The target was a bacterial protein containing an Fe-S metabolism associated domain, and the sequence used may cover only that domain. The site was a mostly helical surface, rich in acidic side chains with aromatic residues among them. The binder was a nanobody (VHH).

Target sequence: MRKLPERLEEIIEDFNYCEGQEKLEYLLEFAESLPPLPNWLQGRQAEMDQVHECITPIFIYPEKKGDGFFFHFDIPQESPTVRGFGAVLQQAFDGATLAQLQAVPNEFYLKMGLQSVLSGQRLNGISAMLAHMKRLAADLSIQ

Starting nanobody: DVQLVESGGGLVQPGGSLRLSCAASESILSFILLAWYRQGPGEQRELVAVIKRDGRTTYADSVKGRFTISRDNAKNMVYLLMSNLRPEDTAVYYCNRGSPRPWGQGTQVTVSS

In silico complex, binder last:
């Protein structure tokens, strides 16, 4: 079996120490850590991939350095839960290979117990964000 | 960004005790999780103890009954009281508000006769 990225396993463990509303509050702590777009990408939203499955305007941009991938997220400050998702995904897959990305199911949030505190619509959003990341990484790999 | 600085490590004999301290650069009142981790020679970093904002604690099986985590919100401090220390407890100890955040320098605990 392919092993999950170490950072994702650590994040999953942390969430499993949280119970009920603590899971949502911890997710919001992640939102605090989502960095702004790098200077070279600011003002270039049209070049980013929009997650149309979500009402929230979520934009994702991939970078490839060697075999590793890095993701930038542009998510409104008014959407802290979605920003928390972005931060989790960015940190979990920082430097991940294509194979590592593809090995993680889009429903990975089940391992974190997020289904107990978030709506189905919100959970579908997390799945959509990861699916977009996988597609972007795959596309960038054939260049 | 919140900085967490570990201290209180040292050399101690088996069966001895140490108290580790973790000083935060700003208020810890709102932090949902505060935790101690450790990394022994050639090993992956592991979670040792967690204290939640409401004061509830959880411990790794290897340290349960011997270690006590506490937090002093007024002083912005987290502590780890280690008792009945064993050579297997030898590690660099880190405190953090969750594993994905930047790690400090840690504090070395060496348990040796």
């Amino acid at each position: 079996m392919r092993k999950l990225p170490e950072r994702l396993e650590e994040i999953i463990e942390d969430f499993n120490y949280c119970e009920g509303q603590e899971k949502l509050e911890y997710l919001l702590e992640f939102a605090e850590s989502l960095p702004p777009l790098p200077n070279w990408l600011q003002g270039r939203q049209a070049e980013m991939d929009q997650v149309h499955e979500c009402i929230t305007p979520i934009f994702i941009y991939p970078e490839k350095k060697g075999d590793g991938f890095f993701f930038h997220f542009d998510i409104p400050q008014e959407s802290p839960t979605v920003r928390g998702f972005g931060a989790v995904l960015q940190q979990a897959f920082d430097g991940a290979t294509l194979a590592q990305l593809q090995a993680v199911p889009n429903e990975f949030y089940l391992k974190m117990g997020l289904q107990s505190v978030l709506s189905g619509q919100r959970l579908n959003g997390i799945s959509a964000m990861l699916a977009h990341m996988k597609r972007l990484a795959a596309d960038l790999s054939i260049q | 960004d919140v900085q967490l600085v570990e201290s209180g490590g040292g050399l101690v004999q088996p069966g001895g005790s140490l108290r580790l301290s973790c000083a935060a650069s700003e208020s810890i009142l709102s932090f949902i999780l505060l935790a101690w981790y450790r990394q022994g020679p050639g090993e992956q970093r592991e979670l040792v103890a967690v204290i939640k904002r409401d004061g509830r604690t959880t411990y790794a099986d290897s340290v349960k009954g011997r270690f006590t985590i506490s937090r002093d919100n007024a002083k912005n401090m987290v502590y780890l009281l280690m008792s009945n220390l064993r050579p297997e407890d030898t590690a660099v100890y880190y405190c953090n508000r969750g594993s994905p955040r930047p790690w400090g320098q840690g504090t070395q605990v060496t348990v040796s006769s």

All structures and effects on binding came from a structure prediction model, so they are presumably reasonable estimates but were not measured. Residues are numbered sequentially along each chain, not by an antibody scheme.

In the starting design, binder I32 and L33 in CDR1 lay against a patch formed by target D14, C18, E22, E25, Y26 and E29. Binder L47, V50 and T58 gathered around target Y17. Binder K52, R53, R56 and R97 formed salt bridges with target glutamates, while S99 and P100 in CDR3 reached target E10, I11, D14 and F30. A script chose the substitutions, and each trial was built on and compared with the best design so far, called the working design.

## Trial 1: S99P

The CDR3 substitution S99P left predicted binding about the same. Serine had rested against target E10 and hydrogen-bonded to target D14 through both backbone and side chain. Proline, which has neither a hydroxyl nor a backbone NH, lost these contacts and lay against target E29 and F30 instead, while binder I32 lost contact with target E22. The new packing may have offset the lost hydrogen bonds. The starting nanobody remained the working design.

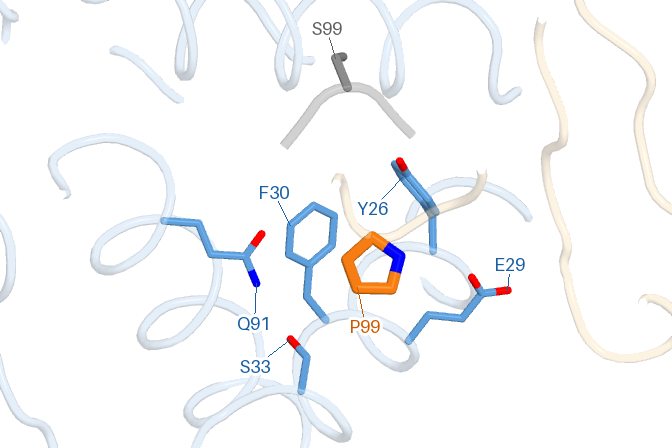
S99P near target Y26, E29 and F30, with the old binder laid onto the new pose, the old side chain in gray, the new one in orange and target residues in blue. Each close-up shows one of several predicted models, with close polar atoms joined by dashes; the discussion ignores those that don't recur across predictions.

## Trial 2: I32V and R101N

Together, I32V in CDR1 and R101N in CDR3 improved predicted binding. Valine kept the isoleucine's packing against target E22, E25 and E29 and its backbone hydrogen bond to E29, and it also reached target Y26. Binder S99 gained contact with target F30. Position 101 had no stable partner as either arginine or asparagine. The smaller valine may have let CDR1 settle closer, but neither substitution was tested alone, so the gain could not be assigned to one. Both entered the working design.

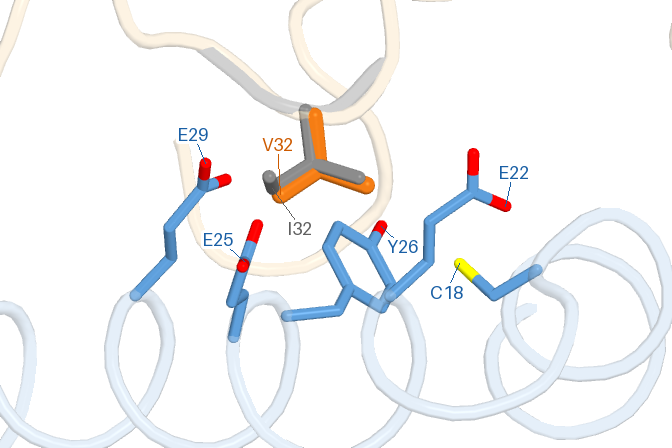
I32V beside target C18, E22, E25, Y26 and E29.

## Trial 3: S99D

Predicted binding was greatly reduced by S99D. In the updated working design, this CDR3 serine made backbone hydrogen bonds to target R7, D14 and Y26, bonded to D14 through its hydroxyl, and lay against target I11 and F30. Aspartate only grazed R7, D14, Y26 and F30. Placing a carboxylate beside target D14 probably turned a hydrogen bond into charge repulsion and displaced the loop. Unlike proline, aspartate brought no new packing in exchange. S99 was retained.

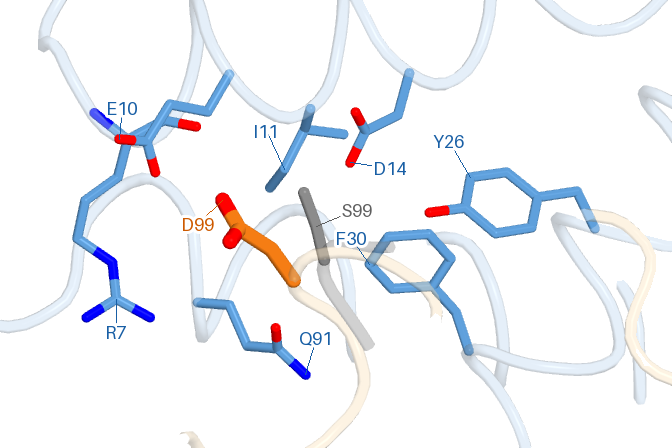
S99D with nearby target residues, including R7, D14, Y26 and F30.

## Trial 4: T58F

With T58F in CDR2, predicted binding was improved. Both threonine and phenylalanine contacted target Y17, but a phenyl ring offers a tyrosine a broader nonpolar face, which plausibly explained the gain. Binder L33 now also reached Y17, and framework residue L47 met target E13. Binder R56 lost its salt bridge to target E22, a cost that the new packing apparently outweighed. T58F was carried forward.

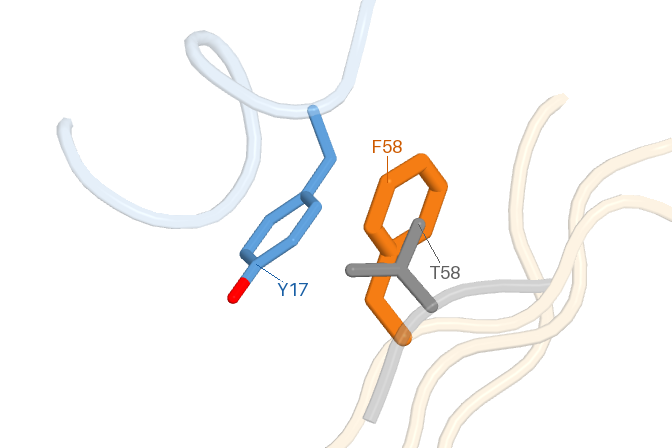
T58F next to target Y17.

## Trial 5: F31Y

F31Y in CDR1 left predicted binding essentially unchanged. Phenylalanine made only glancing contact with target E29, and tyrosine did the same. The added hydroxyl found no partner on the target, consistent with a position at the rim of the interface. The working design kept F31.

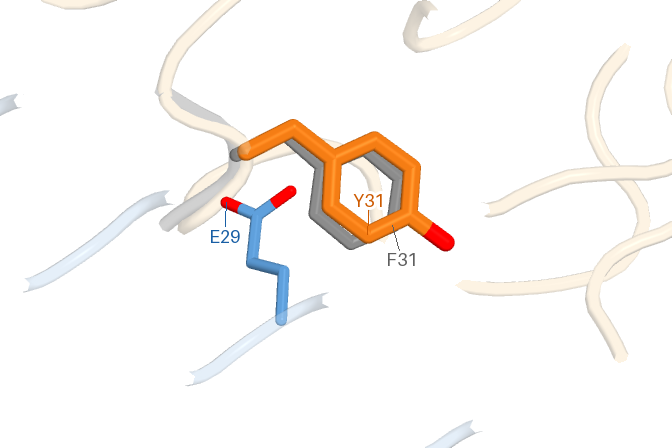
F31Y and target E29.

## Trial 6: L33A

The CDR1 substitution L33A sharply reduced predicted binding. Leucine had fitted against target D14, Y17, C18 and Y26, whereas alanine held no lasting contact. The effect extended to CDR3, where binder S99 lost its hydrogen bonds to target R7 and D14. Binder R56 regained its salt bridge to target E22, but this did not compensate. Leucine therefore appeared both to fill the space between the target tyrosines and to support the placement of CDR3, roles for which a methyl group was probably too small. L33 stayed.

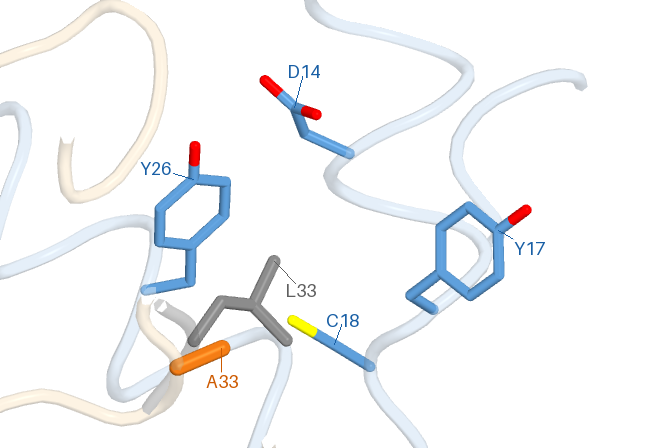
L33A among target D14, Y17, C18 and Y26.

## Trial 7: F31L

Predicted binding held steady with F31L. Like the phenylalanine it replaced in CDR1, leucine merely brushed target E29. Removing the aromatic ring had no evident cost, suggesting that the ring contributed little to the interface. The substitution was not adopted.

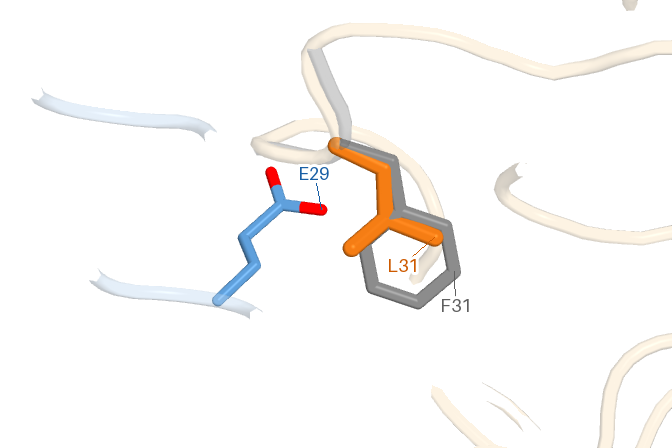
F31L alongside target E29.

## Trial 8: S30N and F31W

Combining S30N and F31W in CDR1 made no appreciable difference to predicted binding. Both positions had only marginal contact with target E29, before and after the change. Neither the asparagine amide nor the large indole ring found a new interaction, so extra size in this part of the loop seemed to add no useful surface. The working design was left as it was.

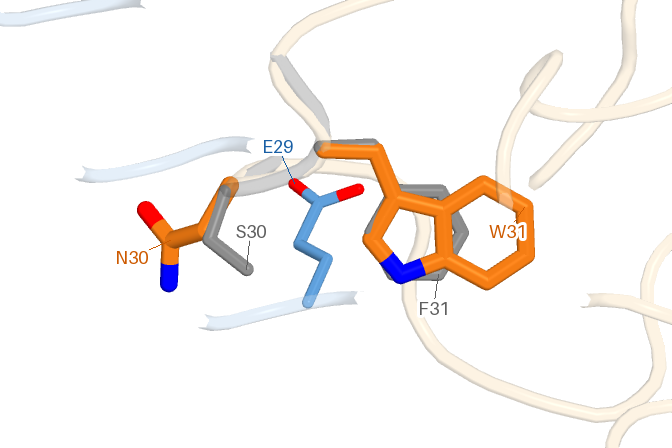
S30N and F31W near target E29.

## Trial 9: R56K and F58V

The CDR2 pair R56K and F58V reduced predicted binding. Arginine had formed a salt bridge with target E19, but lysine made no persistent contact despite carrying the same charge. Its shorter reach and lack of a guanidinium group may have mattered. Valine still touched target Y17, although it resembles the earlier threonine in size and shape and probably covered less of the ring than phenylalanine. Either substitution, or both, could have caused the decline, and neither was kept.

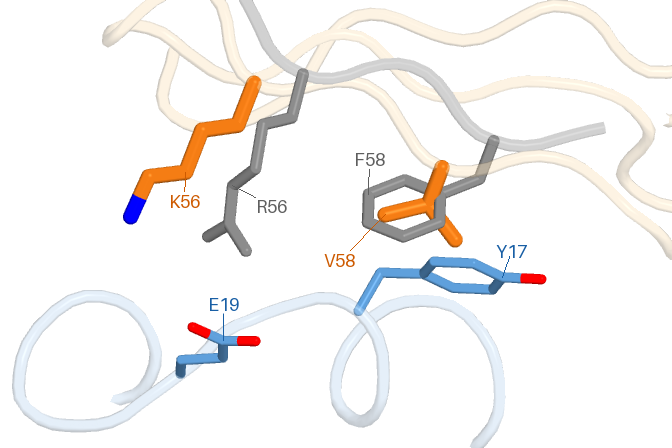
F58V and R56K with target Y17 and E19.

## Trial 10: R56Y and F58I

When the same CDR2 positions received R56Y and F58I, predicted binding was again reduced. The uncharged tyrosine could not replace the arginine's salt bridge and found no stable contact. Binder K52 also lost its bridge to target E19, leaving that glutamate without either former partner. Isoleucine stayed against target Y17 but lacked a flat aromatic face. Lost charge pairing and poorer ring packing were both plausible causes, and the trial did not separate them. R56 and F58 remained.

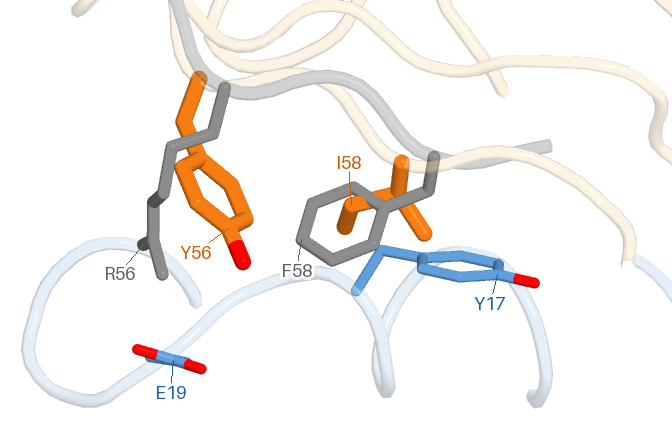
F58I and R56Y beside target Y17 and E19.

## Trial 11: L33M

After L33M in CDR1, predicted binding was roughly unchanged. Methionine preserved the leucine's contacts with target D14 and Y26 but not those with Y17 and C18. In contrast to alanine, it left the hydrogen bonds of binder S99 intact. Taken together, the variants suggested that this position needed hydrophobic bulk against D14 and Y26 more than the exact shape of leucine. The working design retained L33.

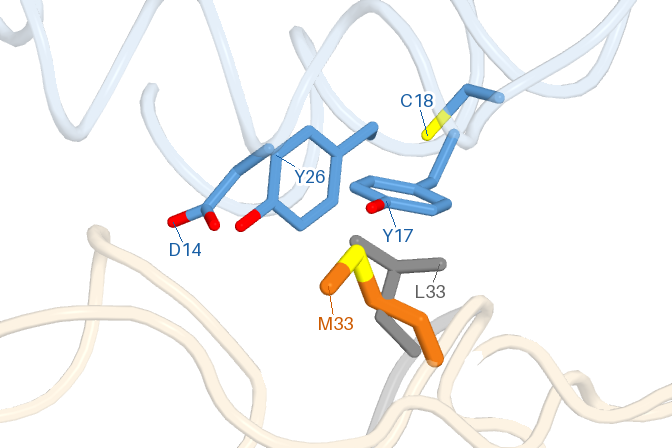
L33M with target D14, Y17, C18 and Y26.

## Trial 12: F58V and S99H

Predicted binding was reduced when F58V in CDR2 was paired with S99H in CDR3. Valine remained against target Y17. Histidine kept the backbone hydrogen bond to target Y26 and the contact with I11, and it packed against and hydrogen-bonded to target E10. However, the serine's bonds to target R7 and D14 and its contact with F30 disappeared.

Elsewhere, binder L33, L47 and R97 lost packing against target Y17, E13 and E29, respectively, while binder K52 and R56 gained contacts with target E22. The lost L33 and L47 contacts were those that had arrived with T58F, hinting that removal of the ring contributed, although the share due to histidine was unknown. Both substitutions were discarded.

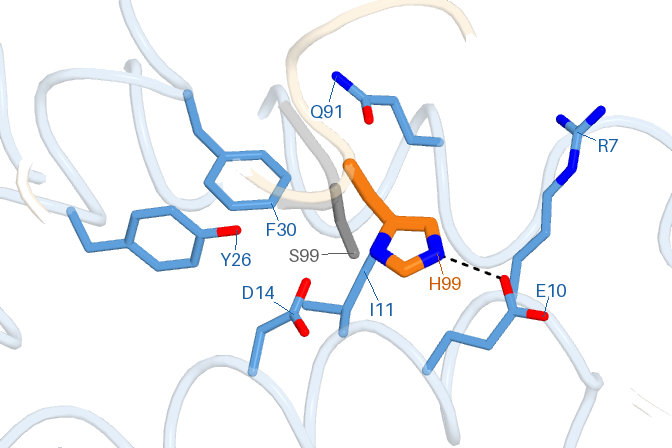
S99H and surrounding target residues, including R7, E10, I11, D14 and Y26.

## Trial 13: V32R and F58R

Introducing V32R in CDR1 and F58R in CDR2 greatly reduced predicted binding. Valine had sat against target E22, E25, Y26 and E29, and phenylalanine against target Y17. With the arginines, the nanobody could no longer be placed reliably on the target, so there were no new contacts to interpret. Positive charge might seem suited to an acidic site, but long, charged side chains probably fitted poorly at one or both of these packing positions. The pair was not carried forward.

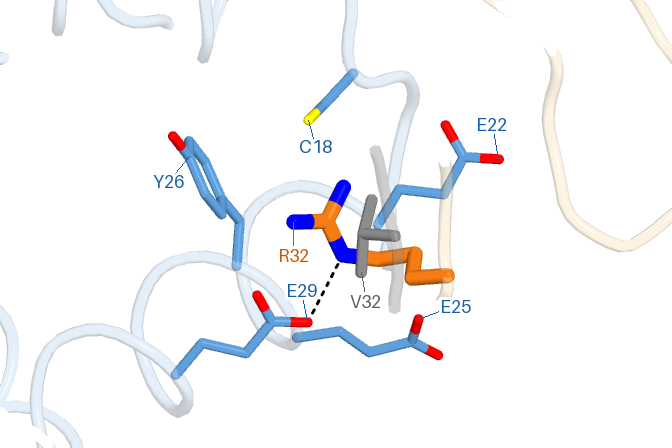
V32R shown with target C18, E22, E25, Y26 and E29.

## Trial 14: P100I

P100I in CDR3 greatly improved predicted binding. Isoleucine lay against target Y26, E29 and F30, just as proline had in the working design, but its neighbours changed partners. Binder N101 gained a hydrogen bond to target R7 and a backbone hydrogen bond to target Q91, while binder S99 exchanged packing against target I11 and F30 for E10. Isoleucine may have covered the aromatic patch more fully, and release of proline's backbone constraint may have let the loop reach these new partners. P100I joined the working design.

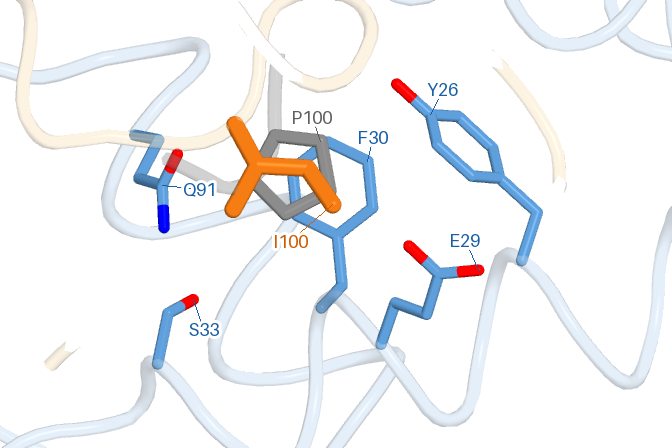
P100I near target Y26, E29, F30, S33 and Q91.

## Trial 15: D54E

D54E in CDR2 had little or no effect on predicted binding. Aspartate sat close to the similarly charged target E22, and the longer glutamate preserved this presumably unfavorable pairing. Binder S99 lost its contact with target E10 without apparent cost. D54 was kept.

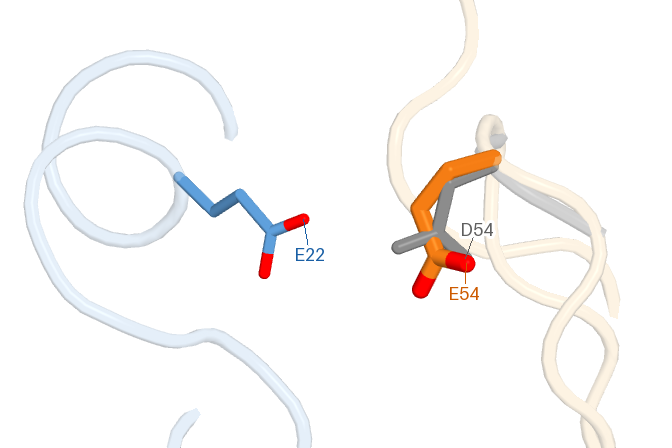
D54E next to target E22.

## The resulting design

The best design overall came from trial 14 and carried I32V, T58F, P100I and R101N. Its predicted binding was greatly improved over the start, and its interface was modelled with confidence.

Final nanobody: DVQLVESGGGLVQPGGSLRLSCAASESILSFVLLAWYRQGPGEQRELVAVIKRDGRTFYADSVKGRFTISRDNAKNMVYLLMSNLRPEDTAVYYCNRGSINPWGQGTQVTVSS

The modelled interface also included framework residues that were never varied. Binder Y37 hydrogen-bonded to target D14, and binder Q44 contacted target K3 and E6. Binder R45 formed a salt bridge with target E10, although it lay near the positive charge of target R7.

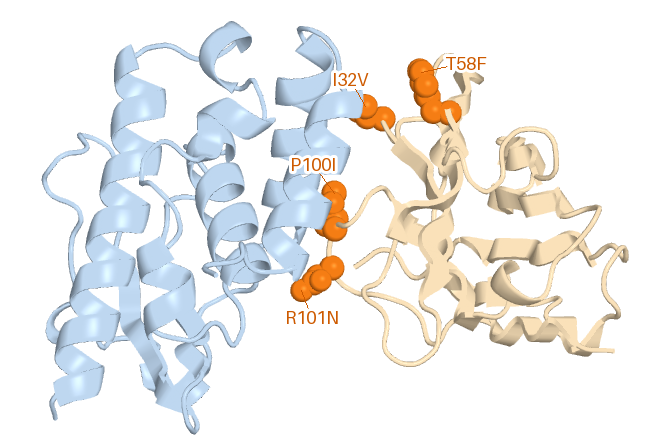
The whole final complex, with the target in pale blue, the binder in pale orange and the side chains that differ from the start as orange spheres.

## What the predictions favored

The predictions favored hydrophobic packing against target Y17, Y26 and F30. On the binder, this meant phenylalanine at 58, a bulky nonpolar residue such as leucine or methionine at 33, and isoleucine in place of proline at 100. A compact valine at 32 and asparagine at 101 were favored as a pair. At 99, serine supplied hydrogen bonds to target D14 and was never bettered, although proline was tolerated in the starting design. Around this core, binder K52, R53, R56 and R97 matched target glutamates, though none was tested alone.

The predictions argued against shrinking binder residue 33 to alanine, placing an acid at 99 beside target D14, or putting arginines at 32 and 58 together. They also disfavored every combination that removed F58, including those that broke the salt bridge from binder R56 to target E19. The substitutions tried at binder positions 30, 31 and 54 made little difference. Overall, the modelled target preferred well-fitted nonpolar side chains on its aromatic residues, with positive charge kept to the surrounding positions that could reach its glutamates.